Side-chain substitutions in an antibody Fv against an ArsR family regulator

The target is an ArsR family transcriptional regulator from Pseudomonadota: MSIERIIQEEARLTILKELMKQPNKALTSEAVRRFLLDFLLIDKPREWVEAQFQYLADLAAVDVIPAGTVKIARLTERGELHLSGHVSIAGVQRPGRV

The starting Fv has a heavy chain (HC) and a light chain (LC), each numbered sequentially: VH: QITLKESGPTLVKPTQTLTLTCTFSGFPLNGLRGFDSWIRQPPGKALEWLASIFLFDRKAYNPSLKSRLTVTKDTSKNQVVLTMTNMDPVDTATYYCARHDDSHHAYWGQGTLVTVSS VL: DIQMTQSPSSLSTSVGDRVTITCRASQDINVHLAWYQQKPGKAPKLLIYDATSLQSGVASRFSGSGSGTDFTFTISSLQPEDVATYFCQQNWDFPLTFGQGTKLEIK

Backbone model:
């Protein structure tokens, strides 16, 4: 498994975890970009973050909503079930290893 | 700003278990991205990767040494720990910890020489 | 496993000369190659990441080129402080692997 794939899988888990913490279960791609940079030192452009949103949306873990120049991801029930360990979403790090 | 420091014994006897600790300062370990590695260099020889550990505890080990290596981390202490069993004089080397962040910068500790001798 | 073949193993040249060191990966690693400088008794120092990108604080006489399997490291004009051993390292996949190193000396 490539190192880049491992980092993507960790970022995707982190995105779901941060969405779960929000009152409305949603964050903009810029807010996620800032969180990944500031707290995880994942220095990726917003385009890369939006690609992770699209990957998660294709697997029904989030909904993606355009918002002008950014995108919003909102956690779905399936995304919540991944965080609780009740489903396993391919390409997303397992939640039991915090 | 980010610093790494290896600590542990500098002299071990053959068959003993080596435990080395890498302590990070400059920011919390739970904010680390990419992965952290242990790498050694025998005197006058090439660098050899030993083990790596990721944020969510995924681990990778050098296949030729896998049965002798354990890597763990303690995020509350900002530490990554390497354990290497059944030490032999051929394992005499300088041991480094390093962090590979996702922006492709690598940060190295100063290294610690471990001598394996009777 | 990805093997890194570095050449030459040693090089002796004059201050002001252009220095070229090569690394070949046994399989395609895209741009996931780093170049390190190591002086005796010191930890490796990152010079080049992602094959071509200069690390912050590193002199502009150092450069890297290549992608895929063939990579080149260049010192445009050798300085006395550049005497060191230079390594390539791939960070595409585990196990992480290093070139054997090139000892650079001044005549």

All the structures and binding effects we discuss come from computation, not experiment.

We begin with HC p.Phe56Arg, which is expected to reduce affinity sharply against the starting Fv, our baseline. In CDR-H2, Phe56 rests against target Glu10, Leu13 and Gln93. With arginine there is no reliable model of the complex, so we can only infer that a flexible, charged side chain is a poor replacement for the flat ring.

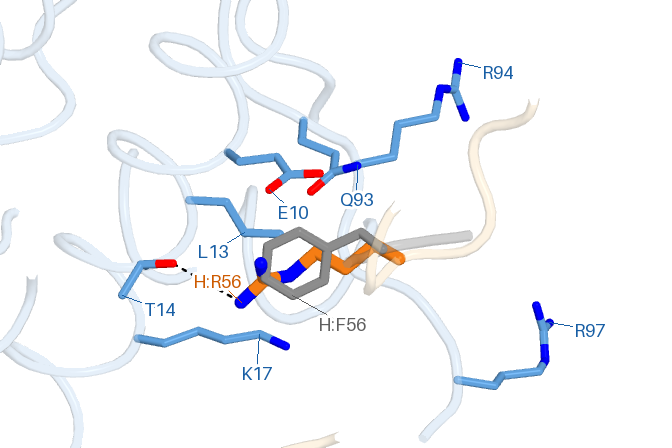
HC p.Phe56Arg is shown with the old side chain in gray, the new one in orange, and target residues including Glu10, Leu13 and Gln93 in blue. Each close-up shows one of several predicted models, with close polar atoms joined by dashes; the text counts only contacts that most of the models share.

Now take HC p.Phe54Leu/LC p.Phe94Trp, a pair expected to reduce affinity greatly. HC Phe54 in CDR-H2 contacts target Ile6 and Glu10, while LC Phe94 in CDR-L3 meets target Ile3. This candidate cannot be placed on the target with confidence, and we cannot separate the effect of shrinking one side chain from that of enlarging the other.

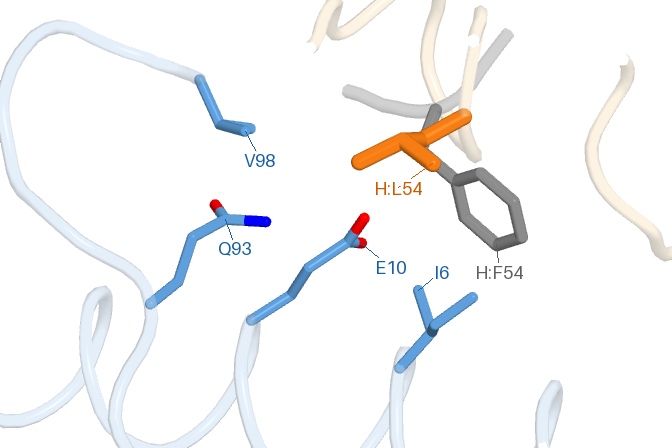
HC p.Phe54Leu appears with target Ile6, Glu10, Gln93 and Val98.

In CDR-H3, HC p.Asp101Thr is expected to enhance affinity. The aspartate has no consistent partner on the target, whereas threonine packs against target Leu41. Trading a charge for a small side chain bearing a methyl group plausibly suits that hydrophobic neighbor. Thr101 joins the baseline.

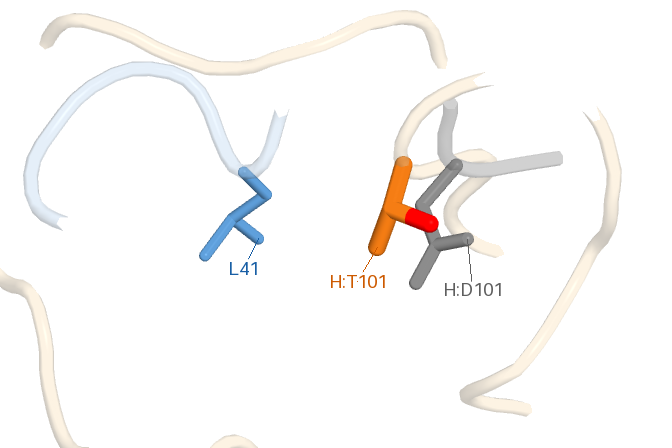
HC p.Asp101Thr is drawn beside target Leu41.

With HC p.Arg58His, we expect reduced affinity. Arg58 in CDR-H2 does several jobs: it touches target Met1 and Ile6, forms a salt bridge with Glu9 and hydrogen-bonds to Gln93. Histidine keeps only Ile6. New contacts elsewhere, from the HC Leu55 backbone to target Glu10 and from LC Phe94 to target Ile6, apparently do not compensate.

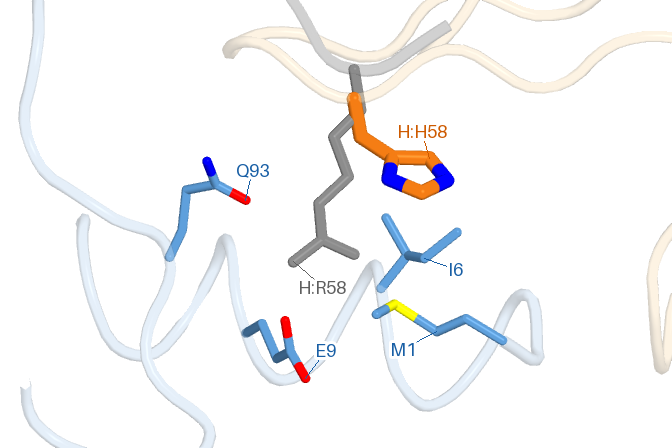
Target Met1, Ile6, Glu9 and Gln93 accompany HC p.Arg58His.

HC p.His105Ile is expected to enhance affinity substantially. Neither residue at this CDR-H3 position holds a lasting contact with the target, although HC Asp102 now reaches target Ile42. An effect on the loop's shape is possible, but direct contacts do not explain so large a gain. We carry Ile105 forward.

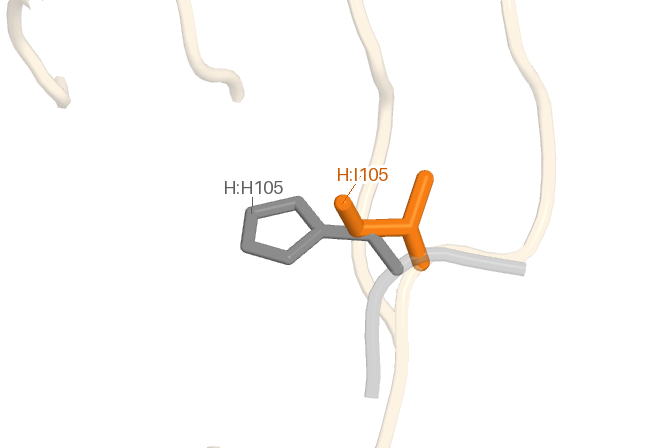
HC p.His105Ile is shown with no target residue near enough to draw.

Back in CDR-H2, HC p.Leu55Ile is expected to leave affinity about the same. Both isomers lie against target Leu40, which suggests that this contact tolerates different branching. The baseline keeps leucine.

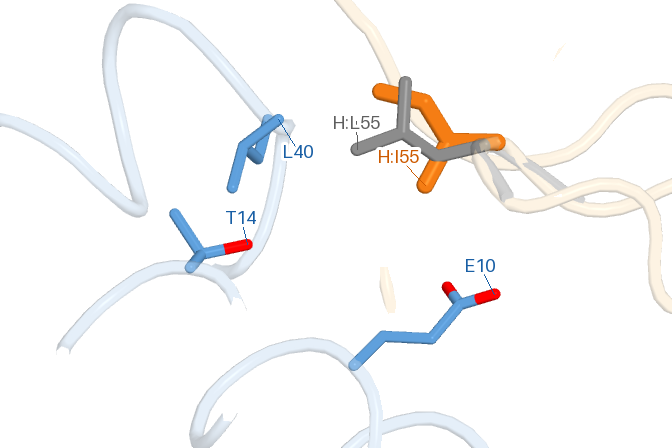
HC p.Leu55Ile appears alongside target Glu10, Thr14 and Leu40.

The candidate HC p.Arg58Asn is expected to reduce affinity. Asparagine preserves a hydrogen bond to target Gln93 and adds one to Glu10, but gives up the Glu9 salt bridge and the packing against Met1 and Ile6. Hydrogen bonds alone seem insufficient to replace arginine's reach and charge.

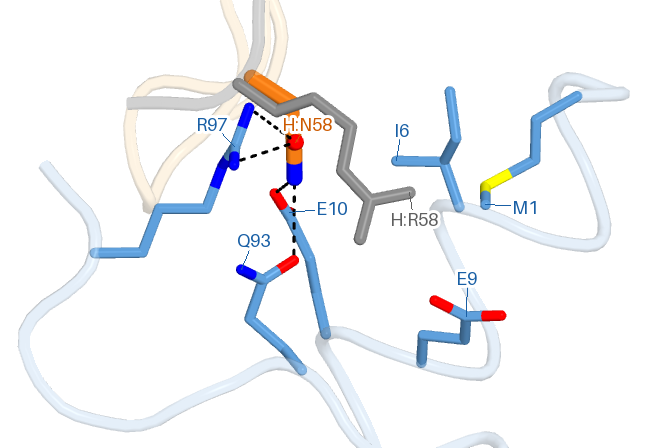
HC p.Arg58Asn is drawn with target residues including Glu9, Glu10 and Gln93.

For HC p.Asp102Arg, the expectation is greatly reduced affinity. Asp102 in CDR-H3 forms a salt bridge with target Lys44, hydrogen-bonds to the backbones of Leu41 and Asp43, and packs against Ile7, Ile42 and Lys44. Arginine retains only the Asp43 bond and the Lys44 packing, and brings two positive charges together, so repulsion is a likely contributor. HC Phe56 also loses a contact with target Lys17.

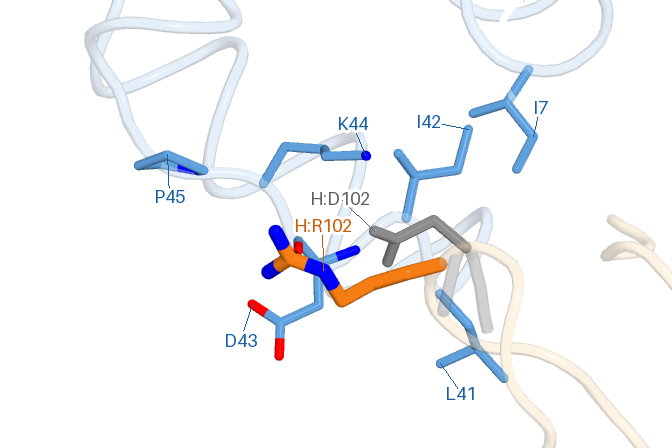
HC p.Asp102Arg is shown with target Ile7 and the stretch from Leu41 to Pro45.

Together, HC p.Gly34Leu/p.Phe56Leu are expected to reduce affinity steeply. Gly34 in CDR-H1 shares a backbone hydrogen bond with target Leu40, whereas leucine there merely grazes Ile7. HC Leu56 touches target Glu10 and bonds to it through its own backbone, but loses Leu13, Lys17 and Gln93. Elsewhere, LC Asp93 gains a bond to target Ser2, while HC Arg58 loses its bond to target Gln93, and HC Arg99 and Asp102 let go of target Leu41. Either substitution, or both, could be responsible.

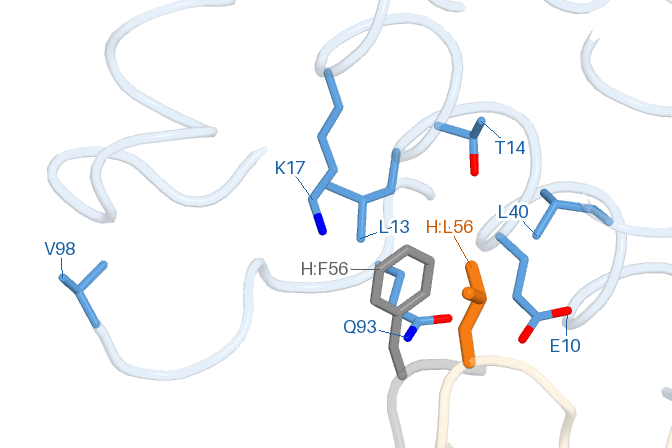
HC p.Phe56Leu appears among target residues including Glu10, Leu13, Lys17 and Gln93.

In CDR-H1, we expect HC p.Arg33Ile to reduce affinity by a wide margin. A backbone hydrogen bond with target Phe39 gives way to packing against Leu40. Meanwhile HC Leu55, Phe56 and Arg99 lose target Leu40, Lys17 and Leu41, respectively. Perhaps the beta-branched isoleucine shifts the loop and disturbs its neighbors.

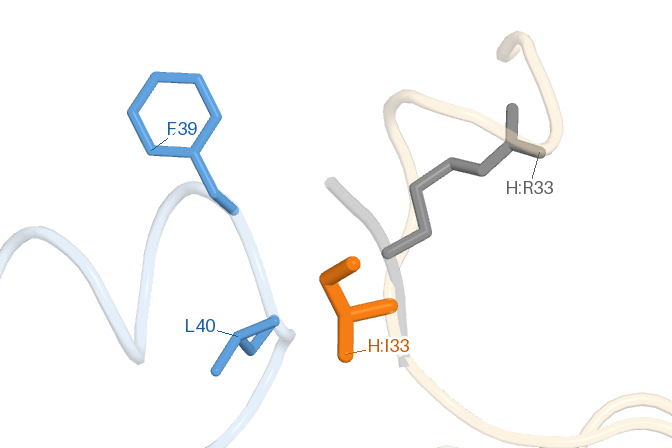
Target Phe39 and Leu40 are drawn with HC p.Arg33Ile.

Consider HC p.Leu55Lys, which is expected to reduce affinity severely. Lysine gives up leucine's contact with target Leu40 and only brushes Glu10. HC Arg33 picks up target Ile7 and Ile42, but HC Phe56 loses target Lys17, and HC Arg99 and Thr101 lose target Leu41. Since isoleucine is tolerated here, hydrophobic character seems to matter more than a positive charge near the glutamate.

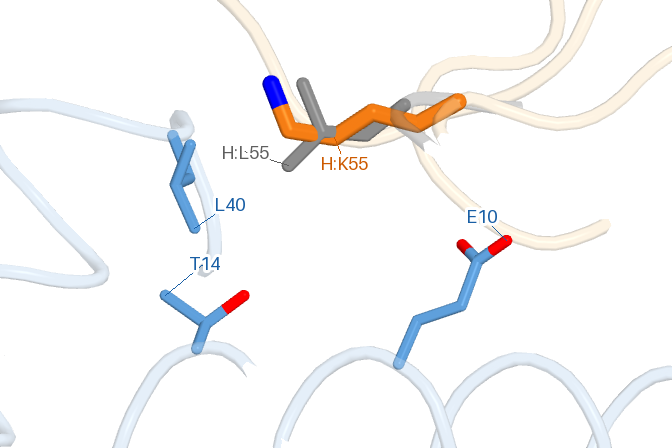
HC p.Leu55Lys is shown beside target Glu10, Thr14 and Leu40.

With HC p.Tyr107Phe/LC p.Asp93Ser, expected affinity is essentially unchanged. Neither ring at HC position 107, in CDR-H3, steadily engages the target, and both residues at LC position 93, in CDR-L3, only skim target Met1, Ser2 and Ile3. LC Phe94 gains a backbone hydrogen bond with target Met1, without evident benefit. We keep neither substitution.

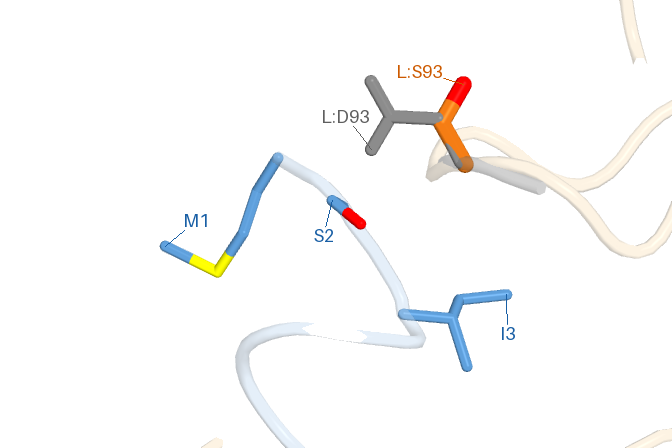
LC p.Asp93Ser appears with target Met1, Ser2 and Ile3.

HC p.Arg58Tyr is expected to reduce affinity. Tyrosine still leans on target Ile6 but loses Met1, Glu9 and Gln93. Histidine, asparagine and tyrosine all forfeit the Glu9 salt bridge and the Met1 contact, which suggests why the long, positive arginine is preferred.

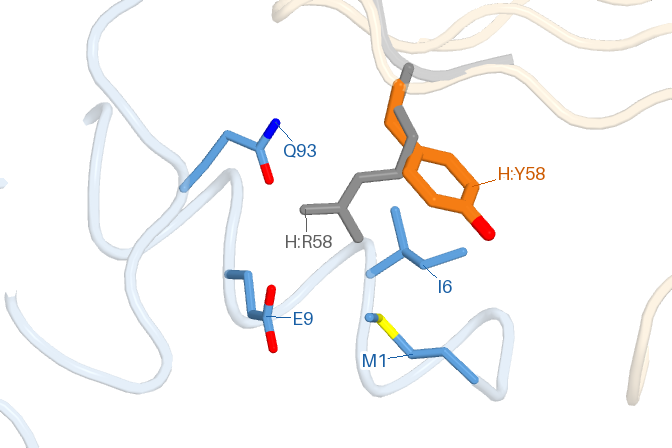
HC p.Arg58Tyr is drawn with target Met1, Ile6, Glu9 and Gln93.

The pair HC p.Pro28Ser/p.Phe54Leu is expected to enhance affinity. Position 28 in CDR-H1 has no stable target contact before or after, and Leu54 keeps target Glu10 while losing Ile6. New packing appears elsewhere: HC Leu55 with target Glu10, HC Tyr107 with target Leu41, and LC Trp92 with target Ser2. The interface may settle differently, but we cannot credit either substitution alone, and both enter the baseline. This also casts suspicion on LC Trp94 in the earlier pairing with HC Leu54, although the background differs.

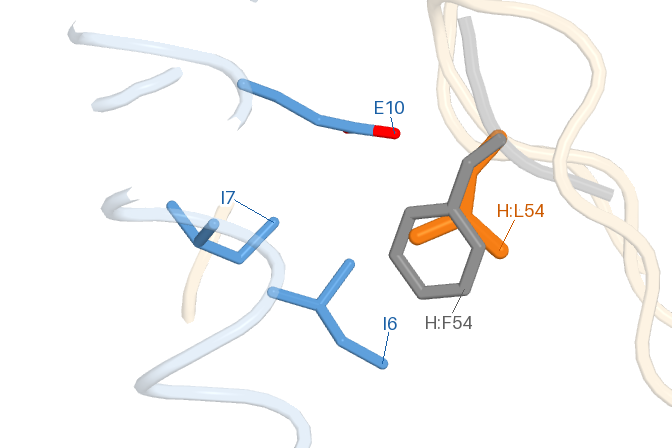
HC p.Phe54Leu is shown alongside target Ile6, Ile7 and Glu10.

In CDR-L3, LC p.Leu96Phe is expected to make little difference to affinity. Leucine hardly reaches target Ile3, while phenylalanine packs against it, as HC Ser103 now does too. Extra contact need not bring a predicted gain, and leucine stays.

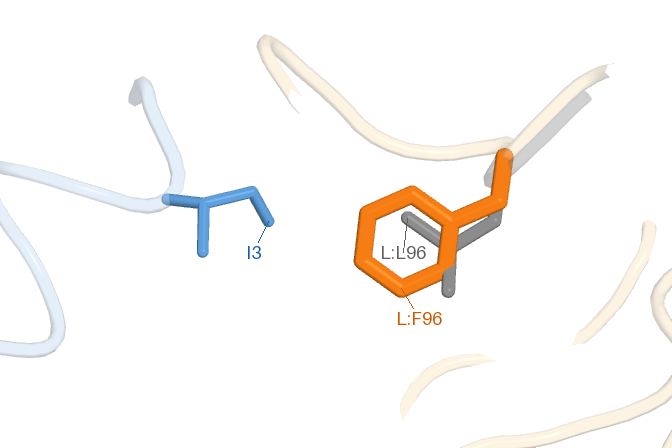
LC p.Leu96Phe appears beside target Ile3.

We expect LC p.Trp92Tyr to leave affinity roughly where it is. Either residue at this CDR-L3 position touches target Ser2 and shares a backbone hydrogen bond with Ile3, so the smaller ring seems adequate. The baseline retains tryptophan.

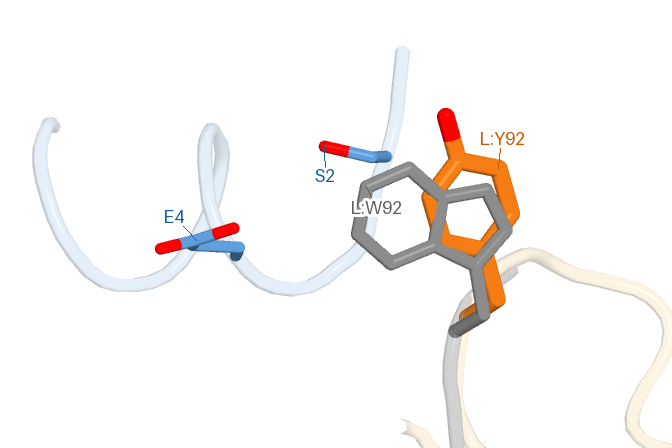
LC p.Trp92Tyr is drawn with target Ser2 and Glu4.

Combined, HC p.Leu54Trp/LC p.Trp92Tyr are expected to reduce affinity drastically. In the baseline, HC Leu54 meets target Glu10 and LC Trp92 meets target Ser2 and Ile3, but this candidate yields no trustworthy bound structure for comparison. Because the LC substitution alone is neutral, the bulky tryptophan at HC position 54 is the likely cause.

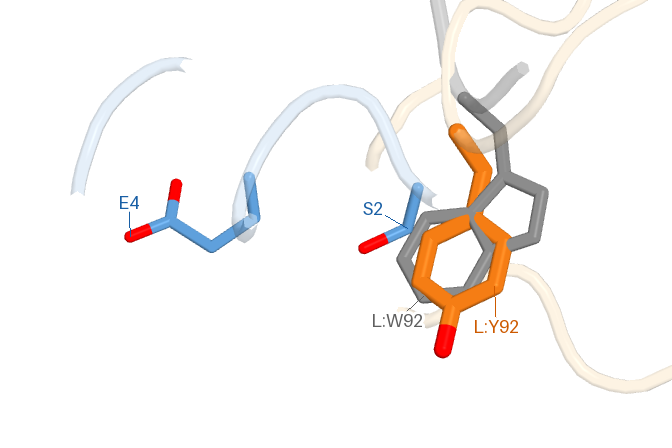
Target Ser2 and Glu4 are shown with LC p.Trp92Tyr.

The best candidate overall carries HC p.Pro28Ser/p.Phe54Leu/p.Asp101Thr/p.His105Ile. Its interface is confidently modelled, and together these substitutions are expected to enhance affinity greatly over the start.

Its sequence is: VH: QITLKESGPTLVKPTQTLTLTCTFSGFSLNGLRGFDSWIRQPPGKALEWLASILLFDRKAYNPSLKSRLTVTKDTSKNQVVLTMTNMDPVDTATYYCARHTDSHIAYWGQGTLVTVSS VL: DIQMTQSPSSLSTSVGDRVTITCRASQDINVHLAWYQQKPGKAPKLLIYDATSLQSGVASRFSGSGSGTDFTFTISSLQPEDVATYFCQQNWDFPLTFGQGTKLEIK

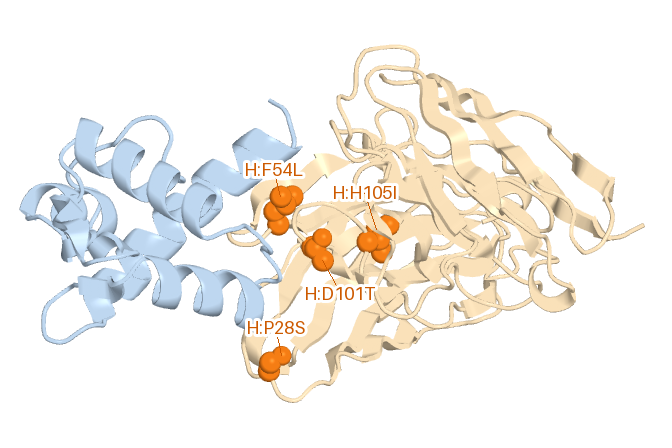
The whole final complex shows the target in pale blue, the binder in pale orange, and side chains that differ from the start as orange spheres.

So what does this target want? Along its first helix, the predictions favor a phenylalanine ring at HC 56 against target Glu10, Leu13 and Lys17, an arginine at HC 58 to pair with target Glu9, and an aliphatic residue at HC 55 reaching across to target Leu40. At the target's N-terminus, they accept tryptophan or tyrosine at LC 92, with LC Phe94 covering target Ile3 and Ile6.

At the target loop from Leu41 to Lys44, they favor threonine over aspartate at HC 101, joining HC Arg99 and Tyr107 around target Leu41, and a negative charge at HC 102 facing target Lys44. They also favor HC Ile105, despite its lack of steady contact, and HC Ser28 and Leu54 as a pair.

The predictions argue against positive charge at HC 55, 56 or 102, against isoleucine at HC 33, and against leucines at HC 34 and 56 together. Tryptophan at HC 54 is probably unfavorable too, as, less certainly, is tryptophan at LC 94.